This site posed a mixed chemical problem. It lay on the target, a thioredoxin-dependent peroxiredoxin from leotiomyceta, where hydrophobic side chains and a proline-rich loop sat among threonines, a histidine and charged residues. A binder had to cover the apolar surface without leaving buried polar groups short of partners.

Target sequence: MSLSEELSKVYDIFHTTAPPALTVPVRDATSSIKAAFDPSKAIQPGHQFPSFSLDDANHHTVTSESLLSKGPLLITFYRGSWCPFCNLTLRAYQQHLQAFRKRGVQFVAITPELPDTSISSVEKQELEYPVLSDVGCKLARQLGIVWAQPDTMRPIFDHLGVDWDKDYGNGASERLEVPIPATILVGKDSVVMETFIEANYHERLDPEIALSWLDKHQL

Starting binder, a 63-residue minibinder: MLSRKERLRLESIAIARRILREGRSSEDDLQMTRLILFWAESGLSTEAQYRNQVKYLREVEAK

Co-folded model of the target and the binder:
């Protein structure tokens, strides 16, 4: 089963089994971001990818310069460990990790969750690539992919056990900010080669399509 | 006397708890089963949603 098929199945299960008190706010928030998101204001192929210095889940600092010195960089932005679509995506990229490495491509995932929160997902899913913390969505904001969750989503986060200030840092409960899910291919020269930025939270780039991006660019 | 809706809710809870207790399912199926258990315990689902919960949980258990 492809990642896209798994994501569609989880989406359908949620919307056919969860109570309206949960499904209605999720649909409304999704419709709102789809209407508000302007892809022309987000990072695009040909743009310079901003430099970054972020901590991984073990509190080690990882820089864009150190990653790019080893090869092109494939980055996926995800919302958090509470998100089953994000977890499926992280696992799918883990399953394809060696295929990326054979091509000299560095894969990382970036989340606004603090390292102490994201480490649990890294350990449970046995992820072998860096998971970096973009605290406060500072990098995601430079890319134009930040999404503030409406207050109507708070009961969903309560049901999922999300403690915003603990998991995302002080003040996060006032903003409820996460990235729009995105996967971006960056060349060694820091120039963006491909983007997939999708306001539909259940849609993510299939790793097989990411591999076809590498073929397209002769990587 | 239990309504059809309440019988389906209790069935969803029972199947979900059995799946989690036995632990034989994939981690993805266990994660979704935990969410469905939480939703069923809340008591806020519609009768149609409880039917869909039971249908899904029986499919997980049959694997």
């Amino acid at each position: 089963m492809s990642l896209s098929e798994e994501l569609s199945k989880v989406y359908d299960i949620f919307h056919t089994t969860a109570p309206p008190a949960l499904t209605v706010p999720v649909r409304d928030a999704t419709s709102s971001i789809k209407a508000a998101f302007d892809p022309s204001k987000a990072i695009q192929p040909g743009h310079q990818f901003p430099s970054f210095s972020l901590d991984d889940a073990n509190h080690h600092t990882v820089t864009s310069e150190s990653l790019l010195s080893k090869g092109p960089l494939l980055i996926t932005f995800y919302r958090g460990s509470w998100c089953p679509f994000c977890n499926l995506t992280l696992r799918a990229y883990q399953q394809h990790l060696q295929a990326f490495r054979k091509r000299g491509v560095q894969f990382v995932a970036i989340t606004p969750e603090l390292p102490d929160t994201s480490i649990s997902s890294v350990e449970k899913q046995e992820l072998e690539y860096p998971v970096l913390s973009d605290v406060g969505c500072k990098l995601a904001r430079q890319l134009g992919i930040v999404w503030a969750q409406p207050d109507t989503m708070r009961p969903i986060f309560d049901h999922l056990g999300v403690d915003w200030d603990k998991d995302y840092g002080n003040g996060a409960s006032e903003r409820l900010e996460v990235p729009i899910p995105a996967t971006i291919l960056v060349g060694k020269d820091s120039v963006v080669m491909e983007t997939f930025i999708e306001a539909n939270y259940h849609e993510r780039l299939d790793p097989e399509i990411a591999l076809s991006w590498l073929d397209k660019h002769q990587l | 006397m239990l309504s059809r809706k309440e019988r389906l809710r209790l069935e969803s809870i029972a199947i979900a708890r059995r799946i989690l207790r036995e632990g034989r399912s994939s981690e993805d199926d266990l994660q979704m089963t935990r969410l469905i258990l939480f939703w069923a315990e809340s008591g806020l689902s519609t009768e149609a949603q409880y039917r869909n919960q039971v249908k899904y949980l029986r499919e997980v258990e049959a694997k």

All structures and binding outcomes here were computed predictions, with no affinity measurements behind them.

In the starting model, the binder's second helix laid W39 against target F14, T17, A18, P19 and L22, while D28 formed a salt bridge with target R91. From its third helix, Q49, N52 and Q53 hydrogen-bonded to the target backbone from T16 to A18. This design was the initial running best.

## Candidate 1

In the E27A, Q31N, I36L variant, the binder's predicted hold on the target was weaker. All three positions lay in the second helix. E27 had lacked a steady contact, Q31 had grazed target N87, and I36 had brushed target I13 and T17. The variant could not be placed reliably, and no single substitution could be blamed.

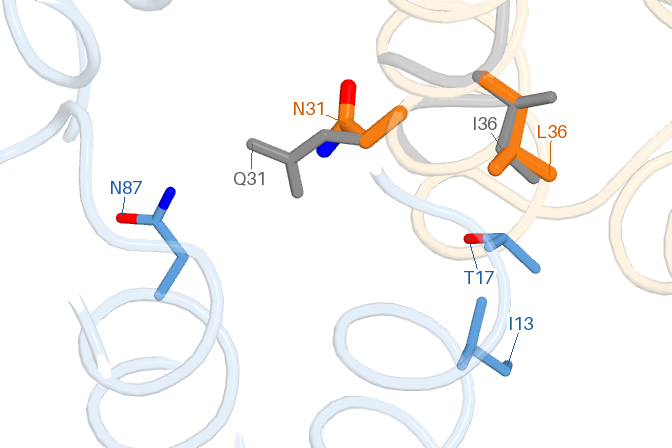
Q31N and I36L overlaid on the earlier pose near target I13, T17 and N87, with old side chains gray, new ones orange and target residues blue. Only one of the repeated predictions is pictured each time, with dashes for its possible hydrogen bonds; the description keeps to bonds found in a majority of the models.

## Candidate 2

Change: W39F, S42F and Y56D. Predicted effect on the binder's hold: looser. W39 had filled the target's main apolar patch, S42 had skimmed target P19, and Y56 had rested against target I13. No dependable pose emerged. Shrinking one aromatic and replacing another with a charge plausibly cost hydrophobic contact, although the three effects were inseparable.

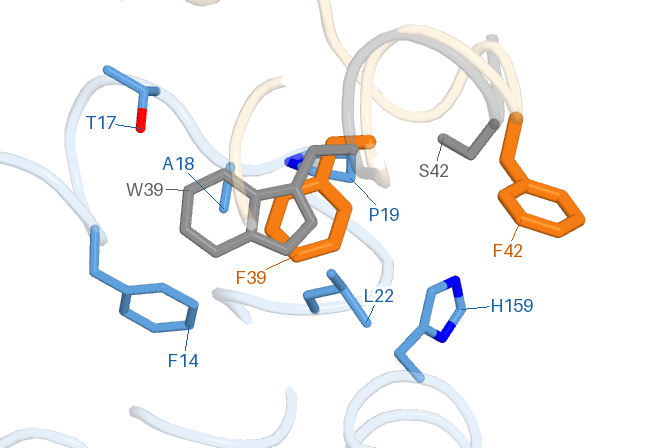
W39F and S42F overlaid on the earlier pose, with target F14, T17, A18, P19, L22 and H159.

## Candidate 3

With E27K, S45A and Q49N, the binder's predicted affinity rose sharply. K27 came within light contact of target K124. In the binder's loop, S45 had only grazed target T17 and P19, whereas A45 settled against P19. Q49 had hydrogen-bonded to the backbone of target A18; the shorter N49 bonded to both T16 and A18 and still lay against T17.

A methyl group beside proline and an amide with an extra backbone partner both made chemical sense, but neither was tested alone. All three substitutions were carried forward.

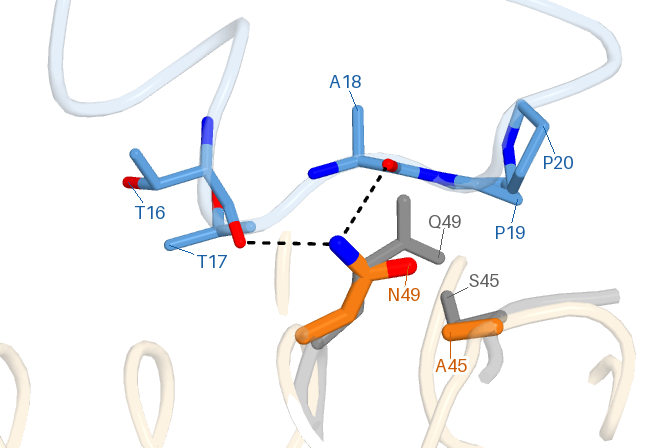
Q49N and S45A beside target T16, T17, A18, P19 and P20.

## Candidate 4

When L35E was introduced into the running best, predicted binding improved. The leucine, in the second helix, had made no consistent target contact, while the glutamate hydrogen-bonded to target H159. A carboxylate can accept a hydrogen bond from an imidazole, which probably explained the gain. E35 was kept.

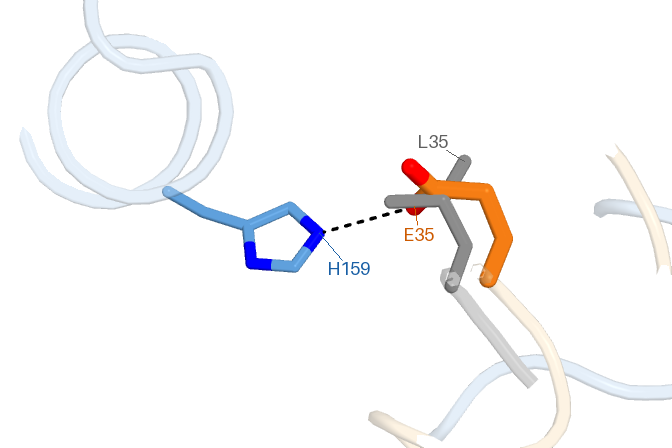
L35E beside target H159.

## Candidate 5

In the D28E variant, the modelled hold on the target was much weaker. Both acids formed the salt bridge with target R91, so the contacts did not explain the drop. The extra methylene might have made that pairing less comfortable. D28 stayed.

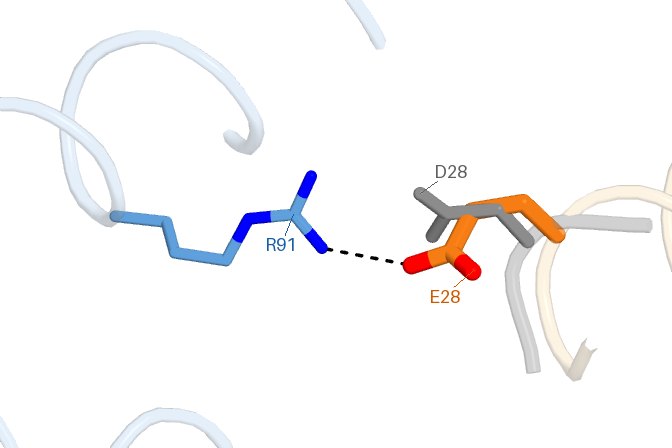
D28E beside target R91.

## Candidate 6

Change: A48E. Expected effect on the hold: neither appreciably tighter nor looser. Alanine and glutamate alike made only glancing contact with target T16. This third-helix position seemed peripheral enough to tolerate a charge without profiting from it, and the running best stood.

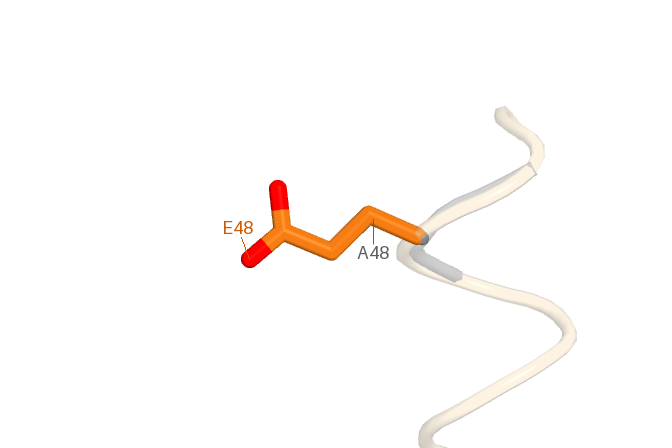
A48E, with no target residue close enough to be drawn.

## Candidate 7

Once the binder carried L44F, its computed affinity fell steeply. The loop leucine had nestled against target P19, but phenylalanine only skimmed P19 and P20. Aromatic rings often stack well with proline, yet this one was perhaps too bulky or rigid for the space. L44 remained.

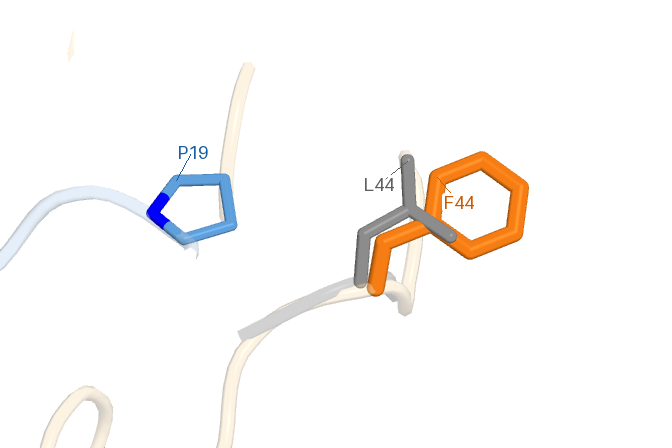
L44F beside target P19.

## Candidate 8

When I36A entered the running best, predicted binding declined severely. I36 had touched target I13 and T17 only lightly, yet with alanine the binder had no trustworthy placement. The isoleucine may have supported neighbouring side chains or the binder's own fold. It was retained.

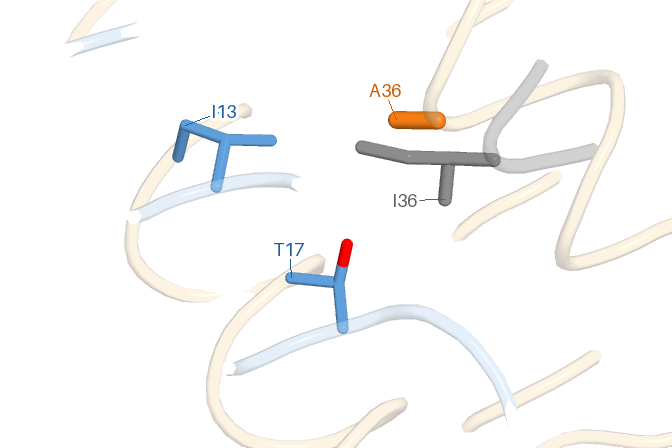
I36A near target I13 and T17.

## Candidate 9

In the D28E, F38Y, N52D variant, the predicted hold was far weaker. The pose became uncertain. Previously D28 had paired with target R91, F38 had leaned on target H159, and N52 had hydrogen-bonded to the backbone of target T16. Aspartate lacks asparagine's donor group, but D28E had already been costly alone, so the other two substitutions could not be judged. None was kept.

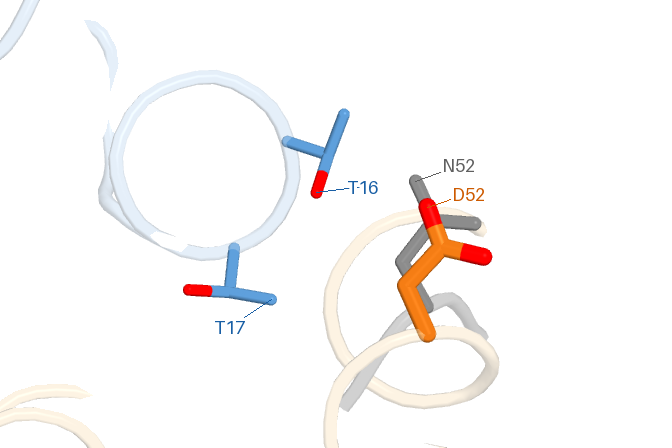
N52D near target T16 and T17.

## Candidate 10

Change: F38R. Predicted effect on the hold: tighter. Phenylalanine, in the second helix, had offered target H159 only nonpolar contact. Arginine still lay along the histidine and added hydrogen bonds to both its side chain and its backbone. A long chain ending in donors apparently suited this polar edge better than a plain ring. R38 joined the running best.

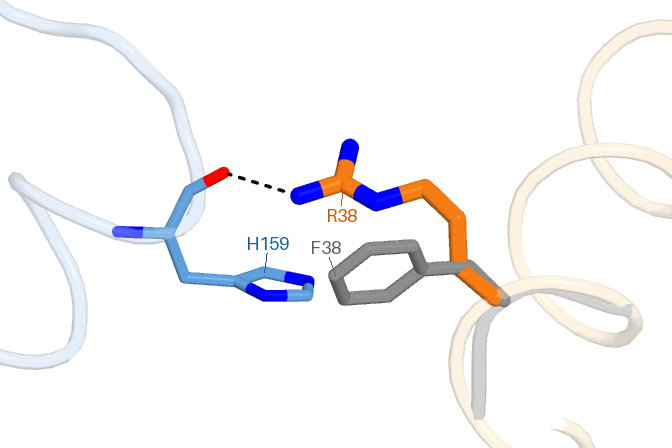
F38R beside target H159.

## Candidate 11

With L44S, the binder's expected affinity held about steady. Serine merely grazed target P19 and P20, and binder R38 lost its hydrogen bond to the H159 side chain. Serine and phenylalanine had both given up leucine's close contact with P19, so the penalty for L44F more likely came from bulk than from that loss. The running best kept L44.

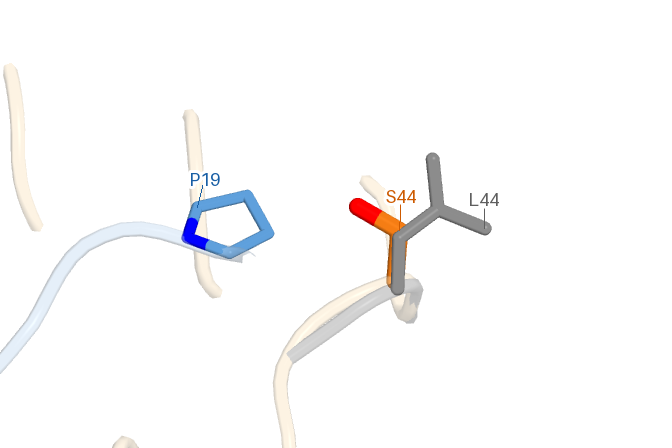
L44S beside target P19.

## Candidate 12

When A45E was introduced, modelled binding declined sharply. Glutamate still lay against target P19, as alanine had, but binder L44 lost its contact with that proline and R38 lost its bond to the H159 backbone. A larger, charged side chain at this apolar spot may have nudged the binder out of position. A45 stayed.

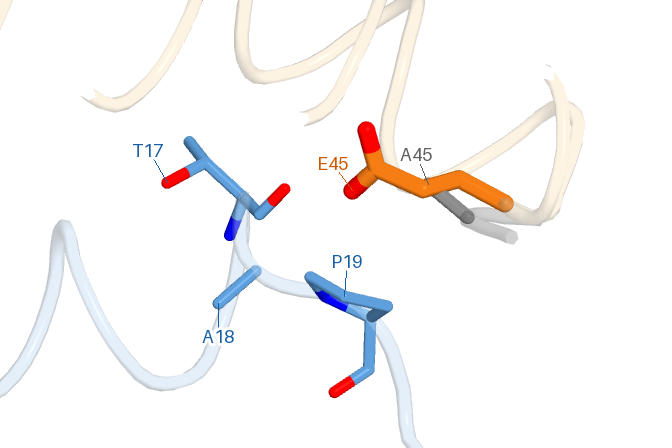
A45E beside target T17, A18 and P19.

## Candidate 13

In the R38A, A45V, N52Y variant, the computed hold was much weaker. No reliable complex was obtained. The substitutions removed the arginine bonded to target H159, enlarged the residue against target P19, and replaced the amide bonded to the T16 backbone. Any of these could have contributed, and all were dropped.

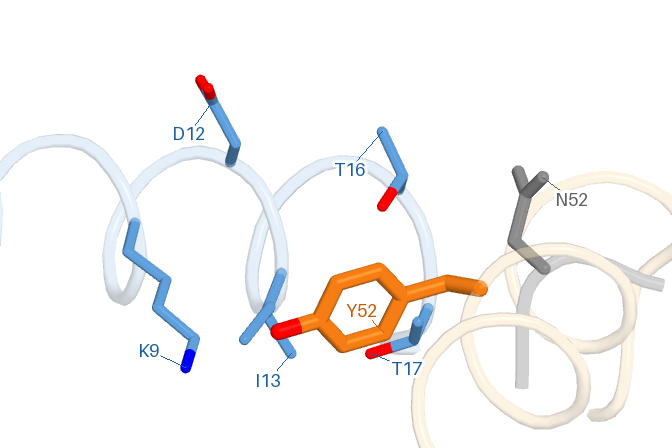
N52Y overlaid on the earlier pose, with target K9, D12, I13, T16 and T17.

## Candidate 14

Change: S42E. Predicted effect on the hold: essentially none. Serine, late in the second helix, had brushed target P19; glutamate brushed target H159 instead, without a hydrogen bond. Binder L44 also came away from P19, again suggesting that this contact was dispensable. The running best was unchanged.

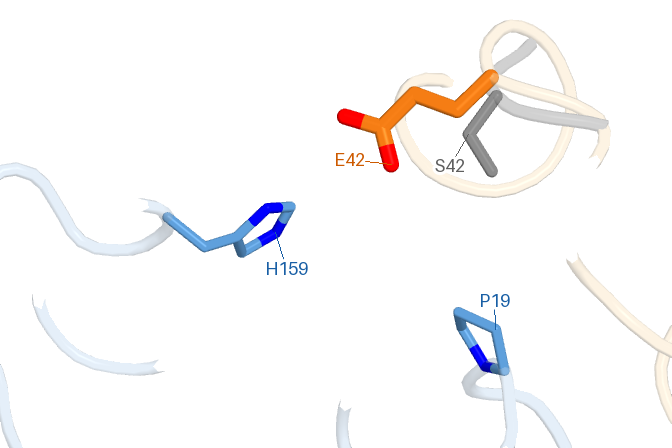
S42E near target P19 and H159.

## Candidate 15

Once the binder carried I36R, its predicted affinity fell a long way. As with alanine, the light contacts with target I13 and T17 gave way to an unresolved pose. Both a small residue and a long charged one had now fared poorly, suggesting a need for isoleucine's hydrophobic bulk and shape. I36 stayed.

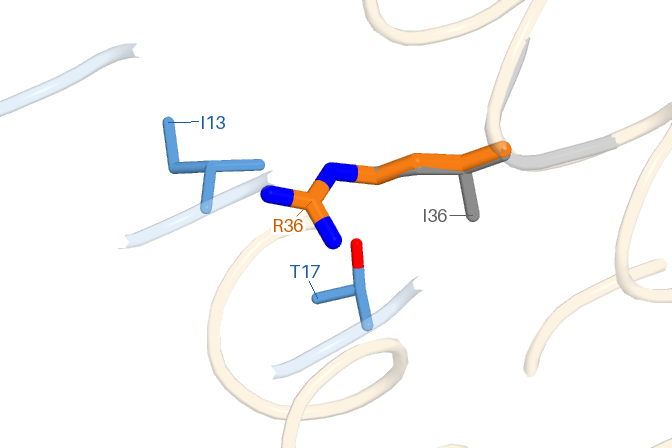
I36R overlaid on the earlier pose, with target I13 and T17.

## Candidate 16

When E35Y, L44F and N52L were introduced together, predicted binding declined greatly. The binder adopted a different pose. E35 by then only grazed target H159, whereas Y35 occupied target I13, F14, T17, A18 and L22, much of W39's former patch. Position 44 moved from target P19 to E6, K9, V10 and L88, and position 52 traded its T16 backbone bond for contact with target L160.

The new hydrophobic contacts apparently did not make up for the lost arrangement, though L44F had been damaging even alone. The variant was set aside.

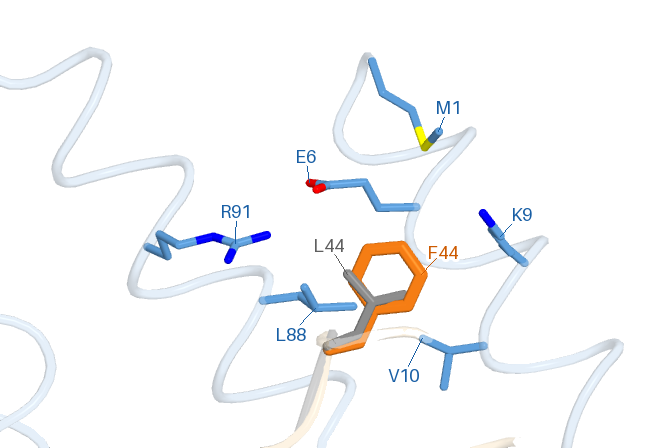
L44F with the old binder overlaid on the new pose, beside target M1, E6, K9, V10, L88 and R91.

## The final design

The best design overall was candidate 10, carrying E27K, L35E, F38R, S45A and Q49N. It had a confidently modelled interface and was predicted to bind far better than the start.

Final binder: MLSRKERLRLESIAIARRILREGRSSKDDLQMTREILRWAESGLATEANYRNQVKYLREVEAK

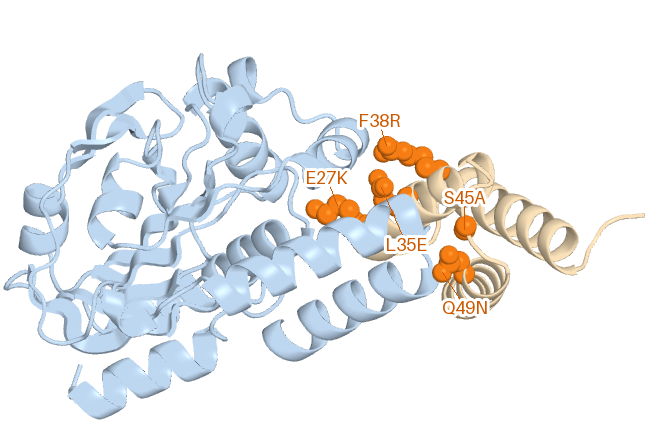
The whole final complex, with the target pale blue, the binder pale orange and side chains that differ from the start as orange spheres.

## What this target wanted

The predictions favored a hydrophobic centre with closely fitted polar partners around it. Binder W39 covered target F14, T17, A18, P19 and L22 and also hydrogen-bonded to H159, while M32 and Y56 covered target I13. The binder amides N49, N52 and Q53 engaged the target backbone from T16 to A18. These residues were present in the best model, though none was tested singly.

Single substitutions gave firmer guidance. The models preferred aspartate at binder position 28 opposite target R91, isoleucine at 36, and arginine at 38 against target H159. Glutamate at 35 also helped, although its hydrogen bond to H159 did not persist. Beside target P19, they favored a small apolar residue at 45 and accepted leucine or serine at 44. Positions 42 and 48 tolerated glutamate without benefit.

The predictions argued against lengthening the acid at 28, shrinking or charging 36, placing a bulky ring at 44, or putting an acid at 45.